Q: What surface of the target does the binder cover?

A: A patch of loops, rich in proline and glycine, on a PAAR motif-containing protein from Hyphomicrobiales. The binder is a nanobody that meets it with all three CDR loops and part of its framework. Every structure and binding change discussed here is a computed prediction, not a measurement.

Q: Here are the sequences, each numbered straight through rather than by an antibody scheme.

Target: MHGIARRPVDIAGGNQLSGQQHFVFSEGFEVVVLGDLVQAHGFPPHSPPPPMVHGSPFVFINAIPVCREGHQASCGHATSGSPLVFLET

Starting binder: QVQLQESGGGLVQAGGSLRLSCAASGSISNFLSIGWYRQAPGKLRELVAAIYRGGGTDYADSVKGRFTISRDNAKNTVYLQMNSLKAEDTAVYYCNALKAKYYYAEHYWGQGTQVTVSS

This is the structural model for those sequences.
């Protein structure tokens, strides 16, 4: 089980940024979905802000896969996730 | 594969306007996002504006109120209307598209178009 990724508190080398959906929350934070941007955090490929490029095959918001702990941004960093709200692997 | 072709760059005086176009080789209606990035000499590439599948947009603080991103799905083209141009807007402007492939995404870059703002 892996914690759901939340913006802005979770990180994938940089903080999860405001993204594509603004109505589903976990612990008061917006849930991160596939394609949401991560704060730029260094030289390329960590800049410009890399998108999340892996998501859940099972859990979706507006038909967009949800991100959880271990899913990667395009720079290769894996996102952190919630210690309380989990998704299946 | 998605190919992206930018156009509309050039030389313009400060205070002027340009409209950039990004034409995609295929349908853009299902892309998660399409955006404009820019890179000035000696600087890192930065996000300028993005438009998402649901219609939401993001803008860099430095361009809010001056630049507008839009799309025409019938023409598979995304536009960046740039008004009130400043010398600081001088850069190569790149189009980037993010296409979903089930639970993965891939992004594609154009070759860039030069924008030069003279004072």
């Amino acid at each position: 089980m892996h914690g759901i990724a939340r913006r802005p508190v979770d990180i994938a080398g940089g903080n999860q940024l405001s993204g594509q959906q603004h109505f589903v929350f976990s612990e008061g934070f917006e849930v991160v979905v596939l394609g949401d941007l991560v704060q730029a955090h260094g030289f390329p490929p960590h800049s410009p802000p890399p998108p999340m490029v892996h998501g859940s095959p099972f859990v979706f918001i507006n038909a967009i896969p949800v991100c959880r702990e271990g899913h990667q941004a395009s720079c290769g960093h894996a996102t952190s996730g919630s210690p309380l709200v989990f998704l299946e692997t | 594969q998605v190919q992206l072709q930018e156009s509309g760059g050039g030389l313009v005086q400060a205070g002027g306007s340009l409209r950039l176009s990004c034409a995609a080789s295929g349908s853009i209606s299902n892309f998660l996002s399409i955006g404009w990035y820019r890179q000035a000499p000696g600087k890192l590439r930065e996000l300028v504006a993005a438009i998402y599948r649901g219609g939401g947009t993001d803008y860099a603080d430095s361009v809010k109120g001056r630049f507008t991103i839009s799309r025409d799905n019938a023409k598979n083209t995304v536009y960046l209307q740039m008004n009130s141009l400043k010398a600081e807007d001088t850069a190569v402007y790149y189009c980037n598209a993010l296409k979903a492939k089930y639970y993965y995404a891939e992004h594609y870059w154009g070759q860039g178009t030069q924008v030069t703002v003279s004072s």

How do they fit together?

A: In CDR3, the binder's Tyr103 and Ala105 form backbone hydrogen bonds with the target's Gly55 and Val53. Framework residues Tyr37, Arg45 and Trp109 gather around the target's Pro48, and the binder's Leu44 rests on the target's Phe43. This design is the first template, meaning the best design so far, on which each step is built and judged.

Q: Tyr104→Asp in CDR3: good idea or bad idea for binding?

A: Bad idea; predicted binding drops. Tyrosine only grazes the target's Leu34, Val53 and His54, and aspartate does the same while also brushing Gly55. Elsewhere, the binder's Tyr103 gains contact with the target's Ser56 and Pro65, but its Leu32 loses the target's Ile64. That loss, or an unpartnered negative charge near nonpolar residues, may be the cost.

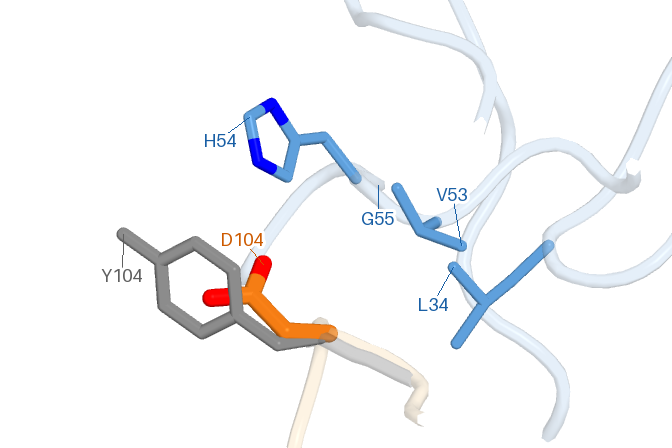
Tyr104→Asp beside the target's Leu34, Val53, His54 and Gly55, with the old side chain gray, the new one orange and target residues blue. In every panel, a dashed line is a polar contact in that particular model; the text counts only contacts that most of the models share.

Q: If Tyr102→His were the only difference from the template, would binding remain the same?

A: Yes, it is predicted to stay about the same. This CDR3 tyrosine skims the target's Leu34, Pro57 and Pro65, and the smaller histidine skims just Leu34 and Pro65. There seems little to lose, and the template keeps tyrosine.

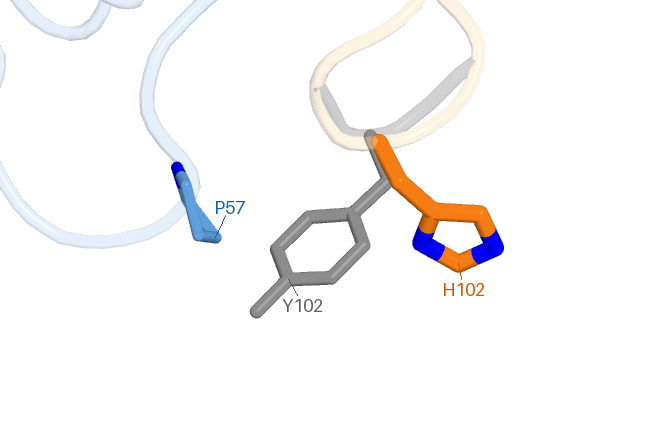
Tyr102→His with the target's Pro57.

Q: Is Tyr103→Leu bad news for binding?

A: Yes, it is predicted to be bad news, so it is dropped. Leucine keeps both the backbone hydrogen bond to the target's Gly55 and the packing against Pro57, so the contacts don't explain the decline.

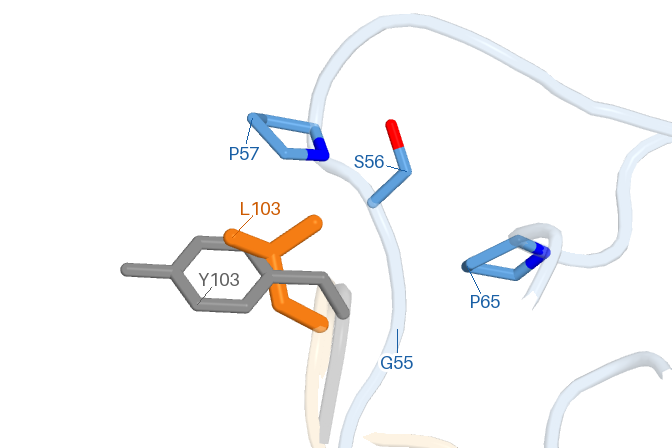
Tyr103→Leu with the target's Gly55, Ser56, Pro57 and Pro65.

Q: Relative to the template, is Leu32→Ile/Tyr103→His a tighter or a looser binder?

A: Neither; predicted affinity roughly matches, and the template stands. In CDR1, Leu32 lies against the target's Leu34 and Ile64, whereas isoleucine reaches only Leu34. His103 keeps the backbone bond to the target's Gly55, adds another hydrogen bond to that backbone, and extends its packing from Pro57 to Gly55, Ser56 and Pro65. The binder's Tyr52 also picks up the target's Gly19. Gains and losses may cancel, but the two mutations can't be judged separately.

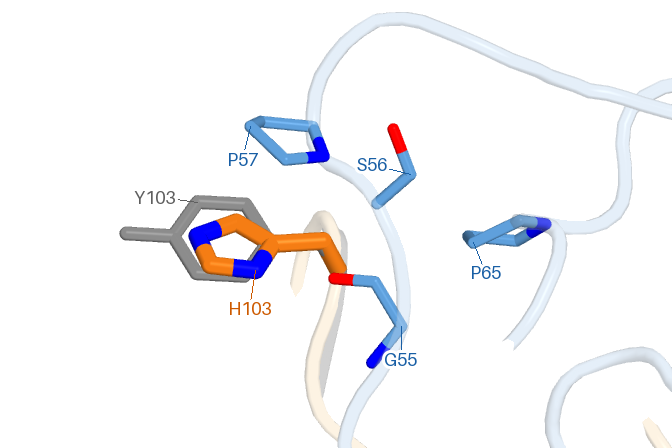
Tyr103→His with the target's Gly55, Ser56, Pro57 and Pro65.

Q: I'm worried Tyr52→Trp might wreck binding. Should I be?

A: No, it is predicted to enhance it. Tyrosine at this CDR2 position leans on the target's Gln20, while tryptophan covers Gly19, Gln20, Gly35 and Leu37. Glycines leave their backbone exposed, so a broad, flat ring can lie close against them, which probably accounts for the gain. Trp52 joins the template.

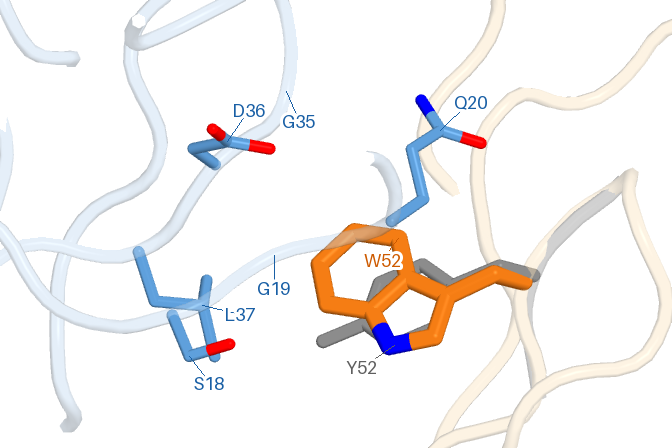
Tyr52→Trp with the target's Ser18, Gly19, Gln20, Gly35, Asp36 and Leu37.

Q: Leu32→Arg: good idea or bad idea?

A: Bad idea; predicted binding falls steeply, and the variant can't be placed on the target with any certainty. Leucine sits against the target's Leu34 and Ile64, and a long, charged side chain plausibly fits poorly on that greasy spot. Leu32 stays.

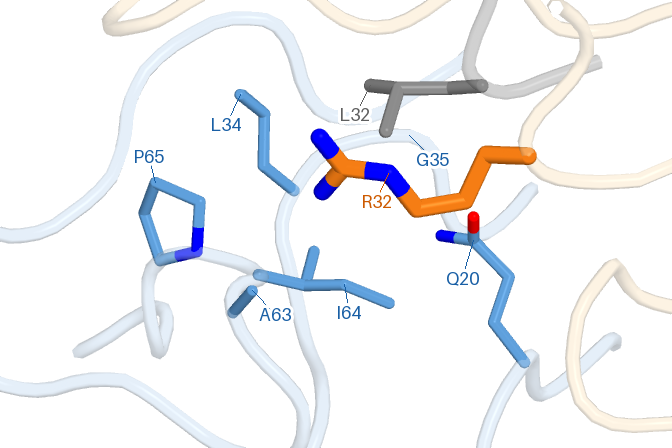
Leu32→Arg with the target's Gln20, Leu34, Gly35, Ala63, Ile64 and Pro65.

Q: With Asp58→Asn as the only change, would binding remain the same?

A: No, it is predicted to decrease. This CDR2 aspartate lightly touches the target's Ser18 and Gly19, and the similarly sized but neutral asparagine touches only Ser18. The binder's Trp52 also slips off Gly19, so aspartate may help position that ring. The template keeps it.

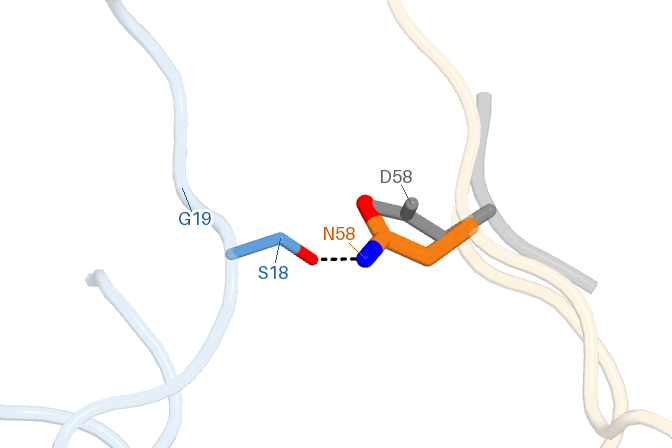
Asp58→Asn with the target's Ser18 and Gly19.

Q: Would Trp52→Leu/Tyr104→Leu be bad news?

A: Yes, predicted binding weakens, and neither mutation is kept. Leu52 holds on to the target's Gln20 but gives up Gly19, Gly35 and Leu37. Leu104 settles against the target's His54, which tyrosine only grazes, and the binder's Leu32 gains a backbone hydrogen bond to Gln20. Losing the broad ring is the likelier cause, though this step doesn't isolate it.

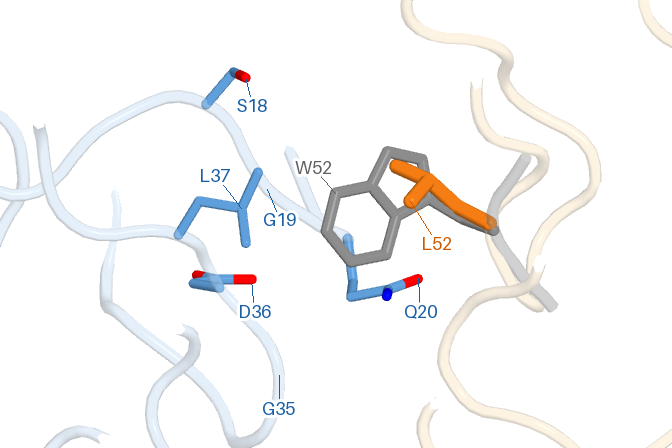
Trp52→Leu with the target's Ser18, Gly19, Gln20, Gly35, Asp36 and Leu37.

Q: Is Leu98→Tyr/Tyr104→Asn tighter or looser than the template?

A: Much looser in the prediction, and no reliable bound arrangement emerges, so the new contacts are unknown. In the template, Leu98 in CDR3 fits against the target's Gly35 and Pro51, while Tyr104 makes only glancing contact. A bulky tyrosine at 98 might crowd that space, but asparagine could share the blame. Both are discarded.

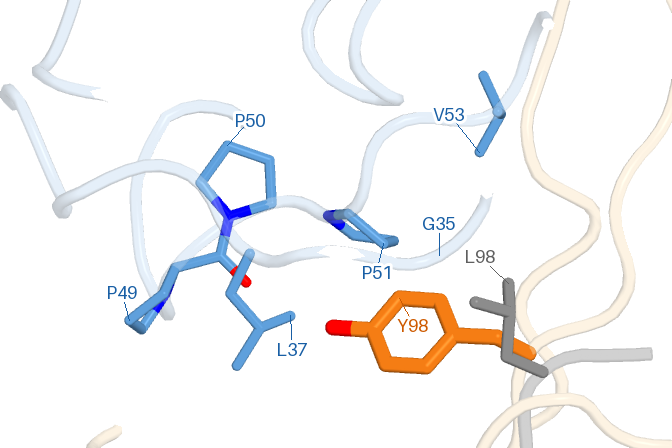
Leu98→Tyr, with the variant laid onto the template's pose, beside the target's Gly35, Leu37, Pro49, Pro50, Pro51 and Val53.

Q: Should I worry that Tyr104→Lys might wreck binding?

A: No, it seems to leave predicted binding alone. Lysine lies against the target's His54, replacing tyrosine's faint contacts with Leu34, Val53 and His54. A positive charge is evidently tolerated where aspartate fares worse, but it earns no place in the template.

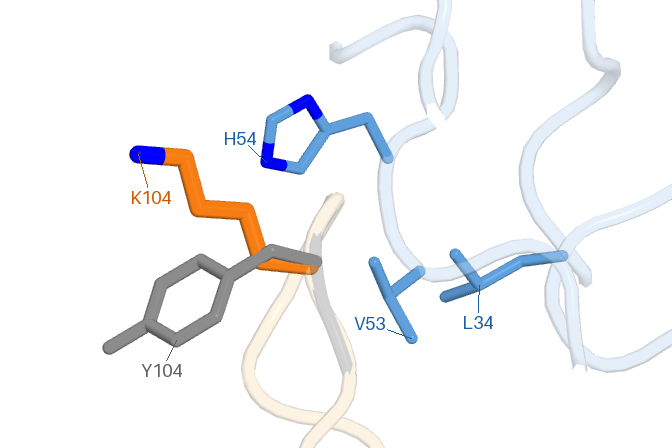
Tyr104→Lys with the target's Leu34, Val53 and His54.

Q: His107→Gln: good idea or bad idea?

A: Good idea; predicted affinity rises. This CDR3 histidine hardly reaches the target's Pro51 and Ser74, whereas glutamine makes real contact with Pro51. Its flexible side chain may settle against the proline more easily than a rigid ring can. Gln107 is carried forward with Trp52.

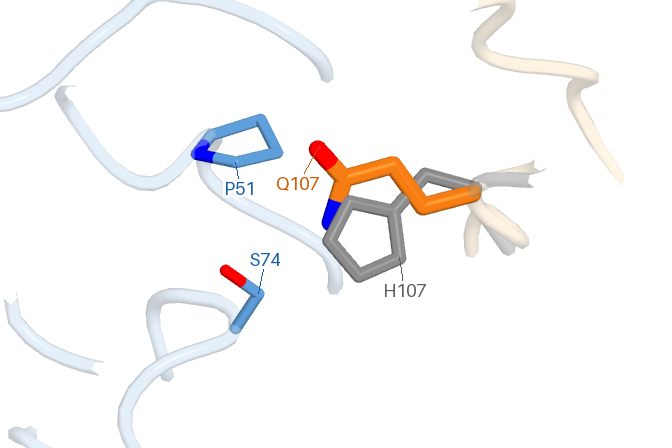
His107→Gln with the target's Pro51 and Ser74.

Q: If Tyr103→Leu were the only difference from this newer template, would binding remain the same?

A: Yes, it is predicted to be about the same, and tyrosine stays. Leucine preserves the backbone bond to the target's Gly55 and loses Pro57, while the binder's Tyr104 gains contact with the target's His54. The same mutation fares worse in the starting design, so its effect appears to depend on the rest of the binder.

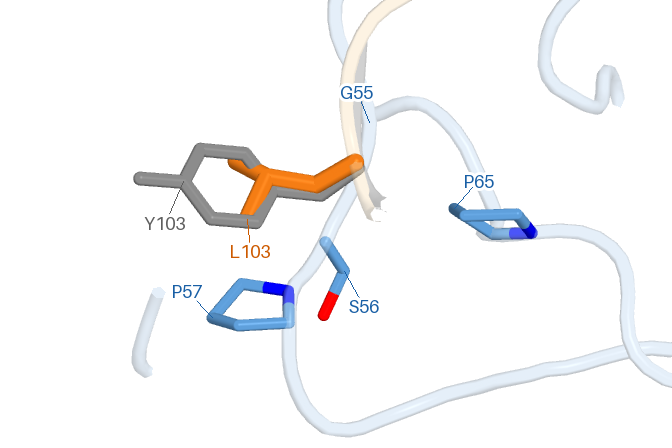
Tyr103→Leu with the target's Gly55, Ser56, Pro57 and Pro65.

Q: Is Trp52→Ile/Tyr103→Phe bad news?

A: Yes, it's bad news for predicted binding, and the template is unchanged. Phe103 retains tyrosine's contacts with the target's Gly55 and Pro57. Ile52, however, keeps Gln20 and abandons Gly19, Gly35 and Leu37, although the binder's Leu32 again gains a backbone bond to Gln20. The resemblance to Leu52 points toward the missing tryptophan, without clearing phenylalanine.

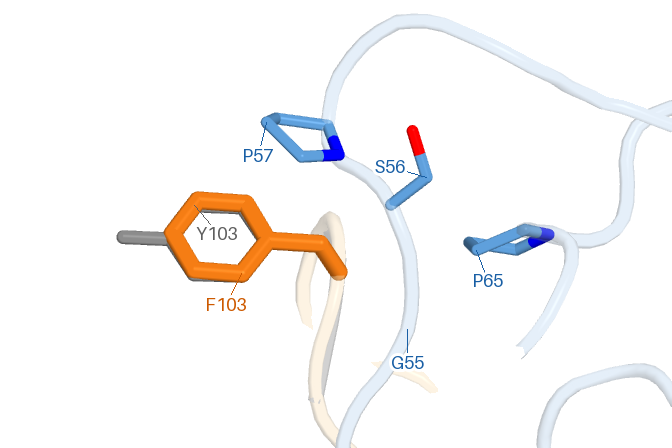
Tyr103→Phe with the target's Gly55, Ser56, Pro57 and Pro65.

Q: Does Leu98→Val/Tyr104→Arg make a tighter or a looser binder?

A: Tighter, by the prediction, and both mutations enter the template. The smaller valine keeps the target's Pro51 but lets go of Gly35, as does the binder's Trp52. Arg104 rests on the target's His54, which tyrosine only brushes, and the binder's Gln107 gains a hydrogen bond to the target's Ser74. CDR3 may be seating itself a little differently, but this step alone can't say which mutation matters.

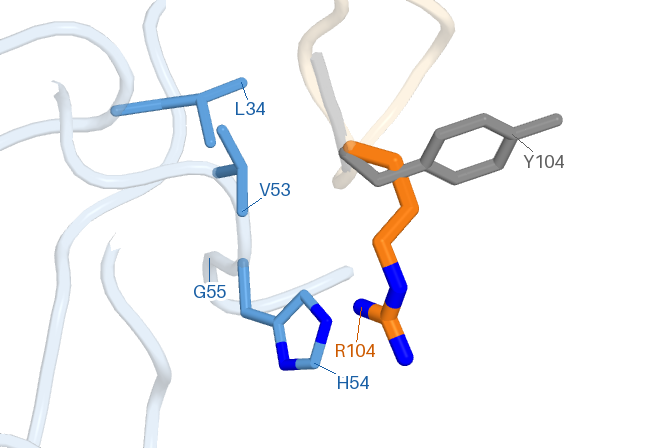
Tyr104→Arg with the target's Leu34, Val53, His54 and Gly55.

Q: Might Arg104→Leu wreck binding?

A: No, predicted binding hardly moves. Leucine lies against the target's His54 just as arginine does, so the positive charge seems unnecessary. With nothing gained, arginine stays.

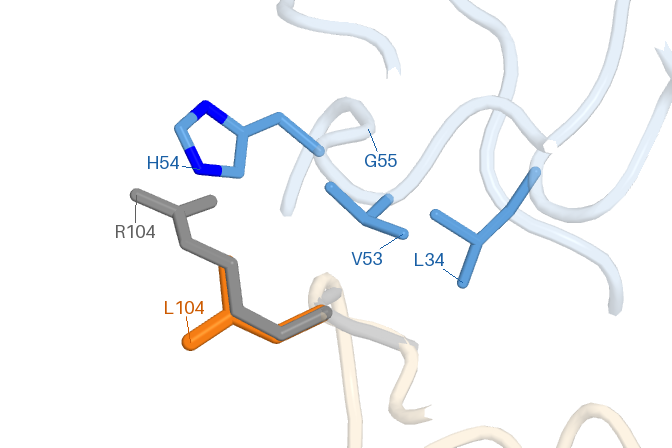
Arg104→Leu with the target's Leu34, Val53, His54 and Gly55.

Q: And Arg104→Ile: good idea or bad idea?

A: Neither, really; predicted binding holds steady, and so does the template. Isoleucine trades arginine's packing on the target's His54 for faint contact with Leu34, Val53 and His54. Even that packing appears dispensable.

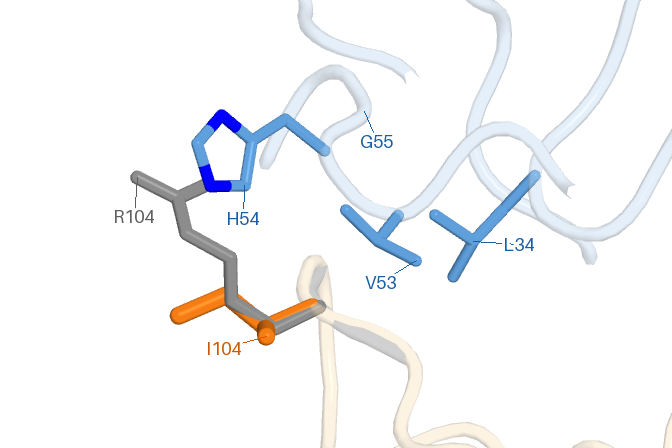
Arg104→Ile with the target's Leu34, Val53, His54 and Gly55.

Q: If Arg104→Tyr restored the original residue, would binding remain the same?

A: Yes, it is expected to stay about level, and arginine is kept. Tyrosine now rests on the target's His54 too. This variant differs from the previous template only by Leu98→Val, which suggests that valine supplies most of the pair's predicted gain.

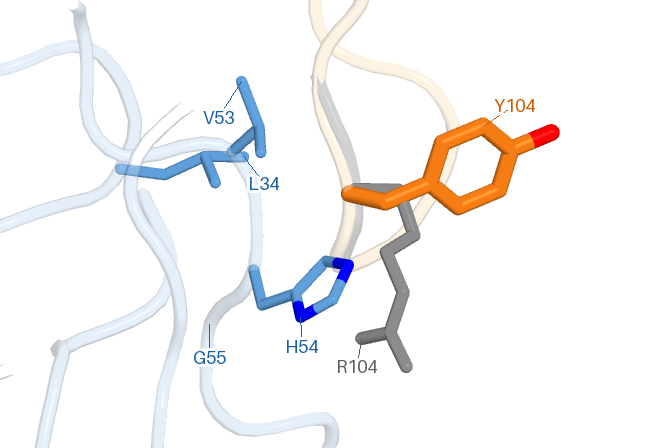
Arg104→Tyr with the target's Leu34, Val53, His54 and Gly55.

Q: Is Tyr102→Gly bad news?

A: No, it is predicted to be neither good nor bad. In this template, Tyr102 hydrogen-bonds to the backbone of the target's Pro57. Glycine loses that bond and just skims Leu34 and Pro65, while the binder's Tyr103 gains contact with Pro65. Either the bond is worth little or the neighbor compensates. Tyrosine stays.

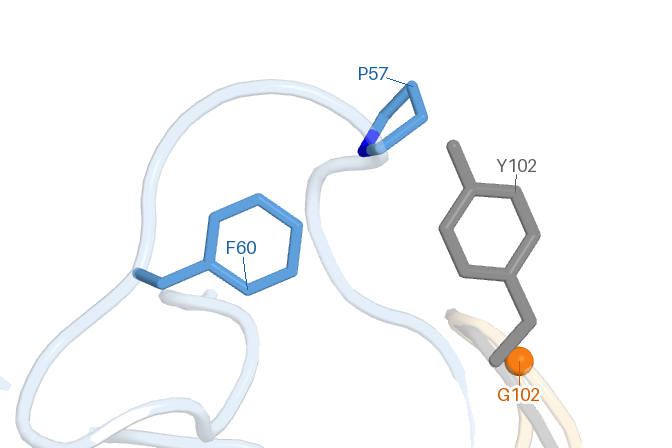
Tyr102→Gly with the target's Pro57 and Phe60.

Q: Which design comes out best overall?

A: The one carrying Tyr52→Trp/Leu98→Val/Tyr104→Arg/His107→Gln. It is predicted to bind far better than the start, with a confidently modelled interface.

Its sequence: QVQLQESGGGLVQAGGSLRLSCAASGSISNFLSIGWYRQAPGKLRELVAAIWRGGGTDYADSVKGRFTISRDNAKNTVYLQMNSLKAEDTAVYYCNAVKAKYYRAEQYWGQGTQVTVSS

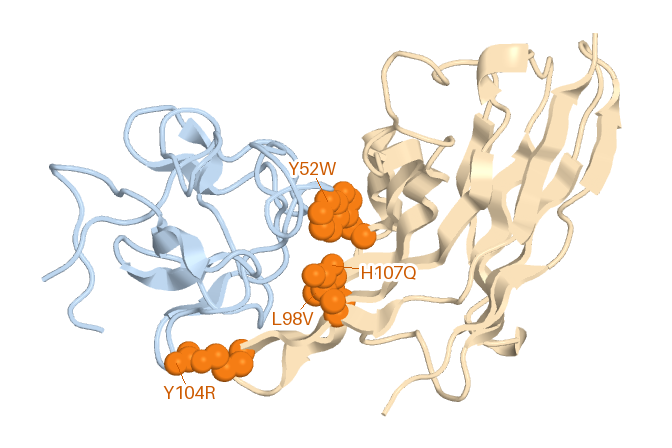
The whole final complex, with the target pale blue, the binder pale orange and the side chains that differ from the start as orange spheres.

Q: So what does this target want from a binder?

A: The predictions favor close, mostly uncharged packing against its loops. At binder position 52 they favor tryptophan, which in the best design spreads over the target's Ser18, Gly19, Gln20, Asp36 and Leu37, with the binder's Asp58 retained. Position 32 suits a hydrophobic residue such as leucine against the target's Leu34 and Ile64. The target's Pro51 is best met by a compact valine at 98 and by glutamine at 107, which also hydrogen-bonds to the target's Ser74.

The backbone bonds from binder positions 103 and 105 to the target's Gly55 and Val53 persist from start to finish, as does the framework's hold on the target's Phe43 and Pro48, though no step tests their worth. Tyrosine is the safe choice at 103, while 102 and 104 accept quite varied side chains.

The predictions argue against arginine at 32, asparagine at 58 and aspartate at 104. With less certainty, since these come only in paired mutations, they also disfavor leucine or isoleucine at 52 and a bulky tyrosine at 98.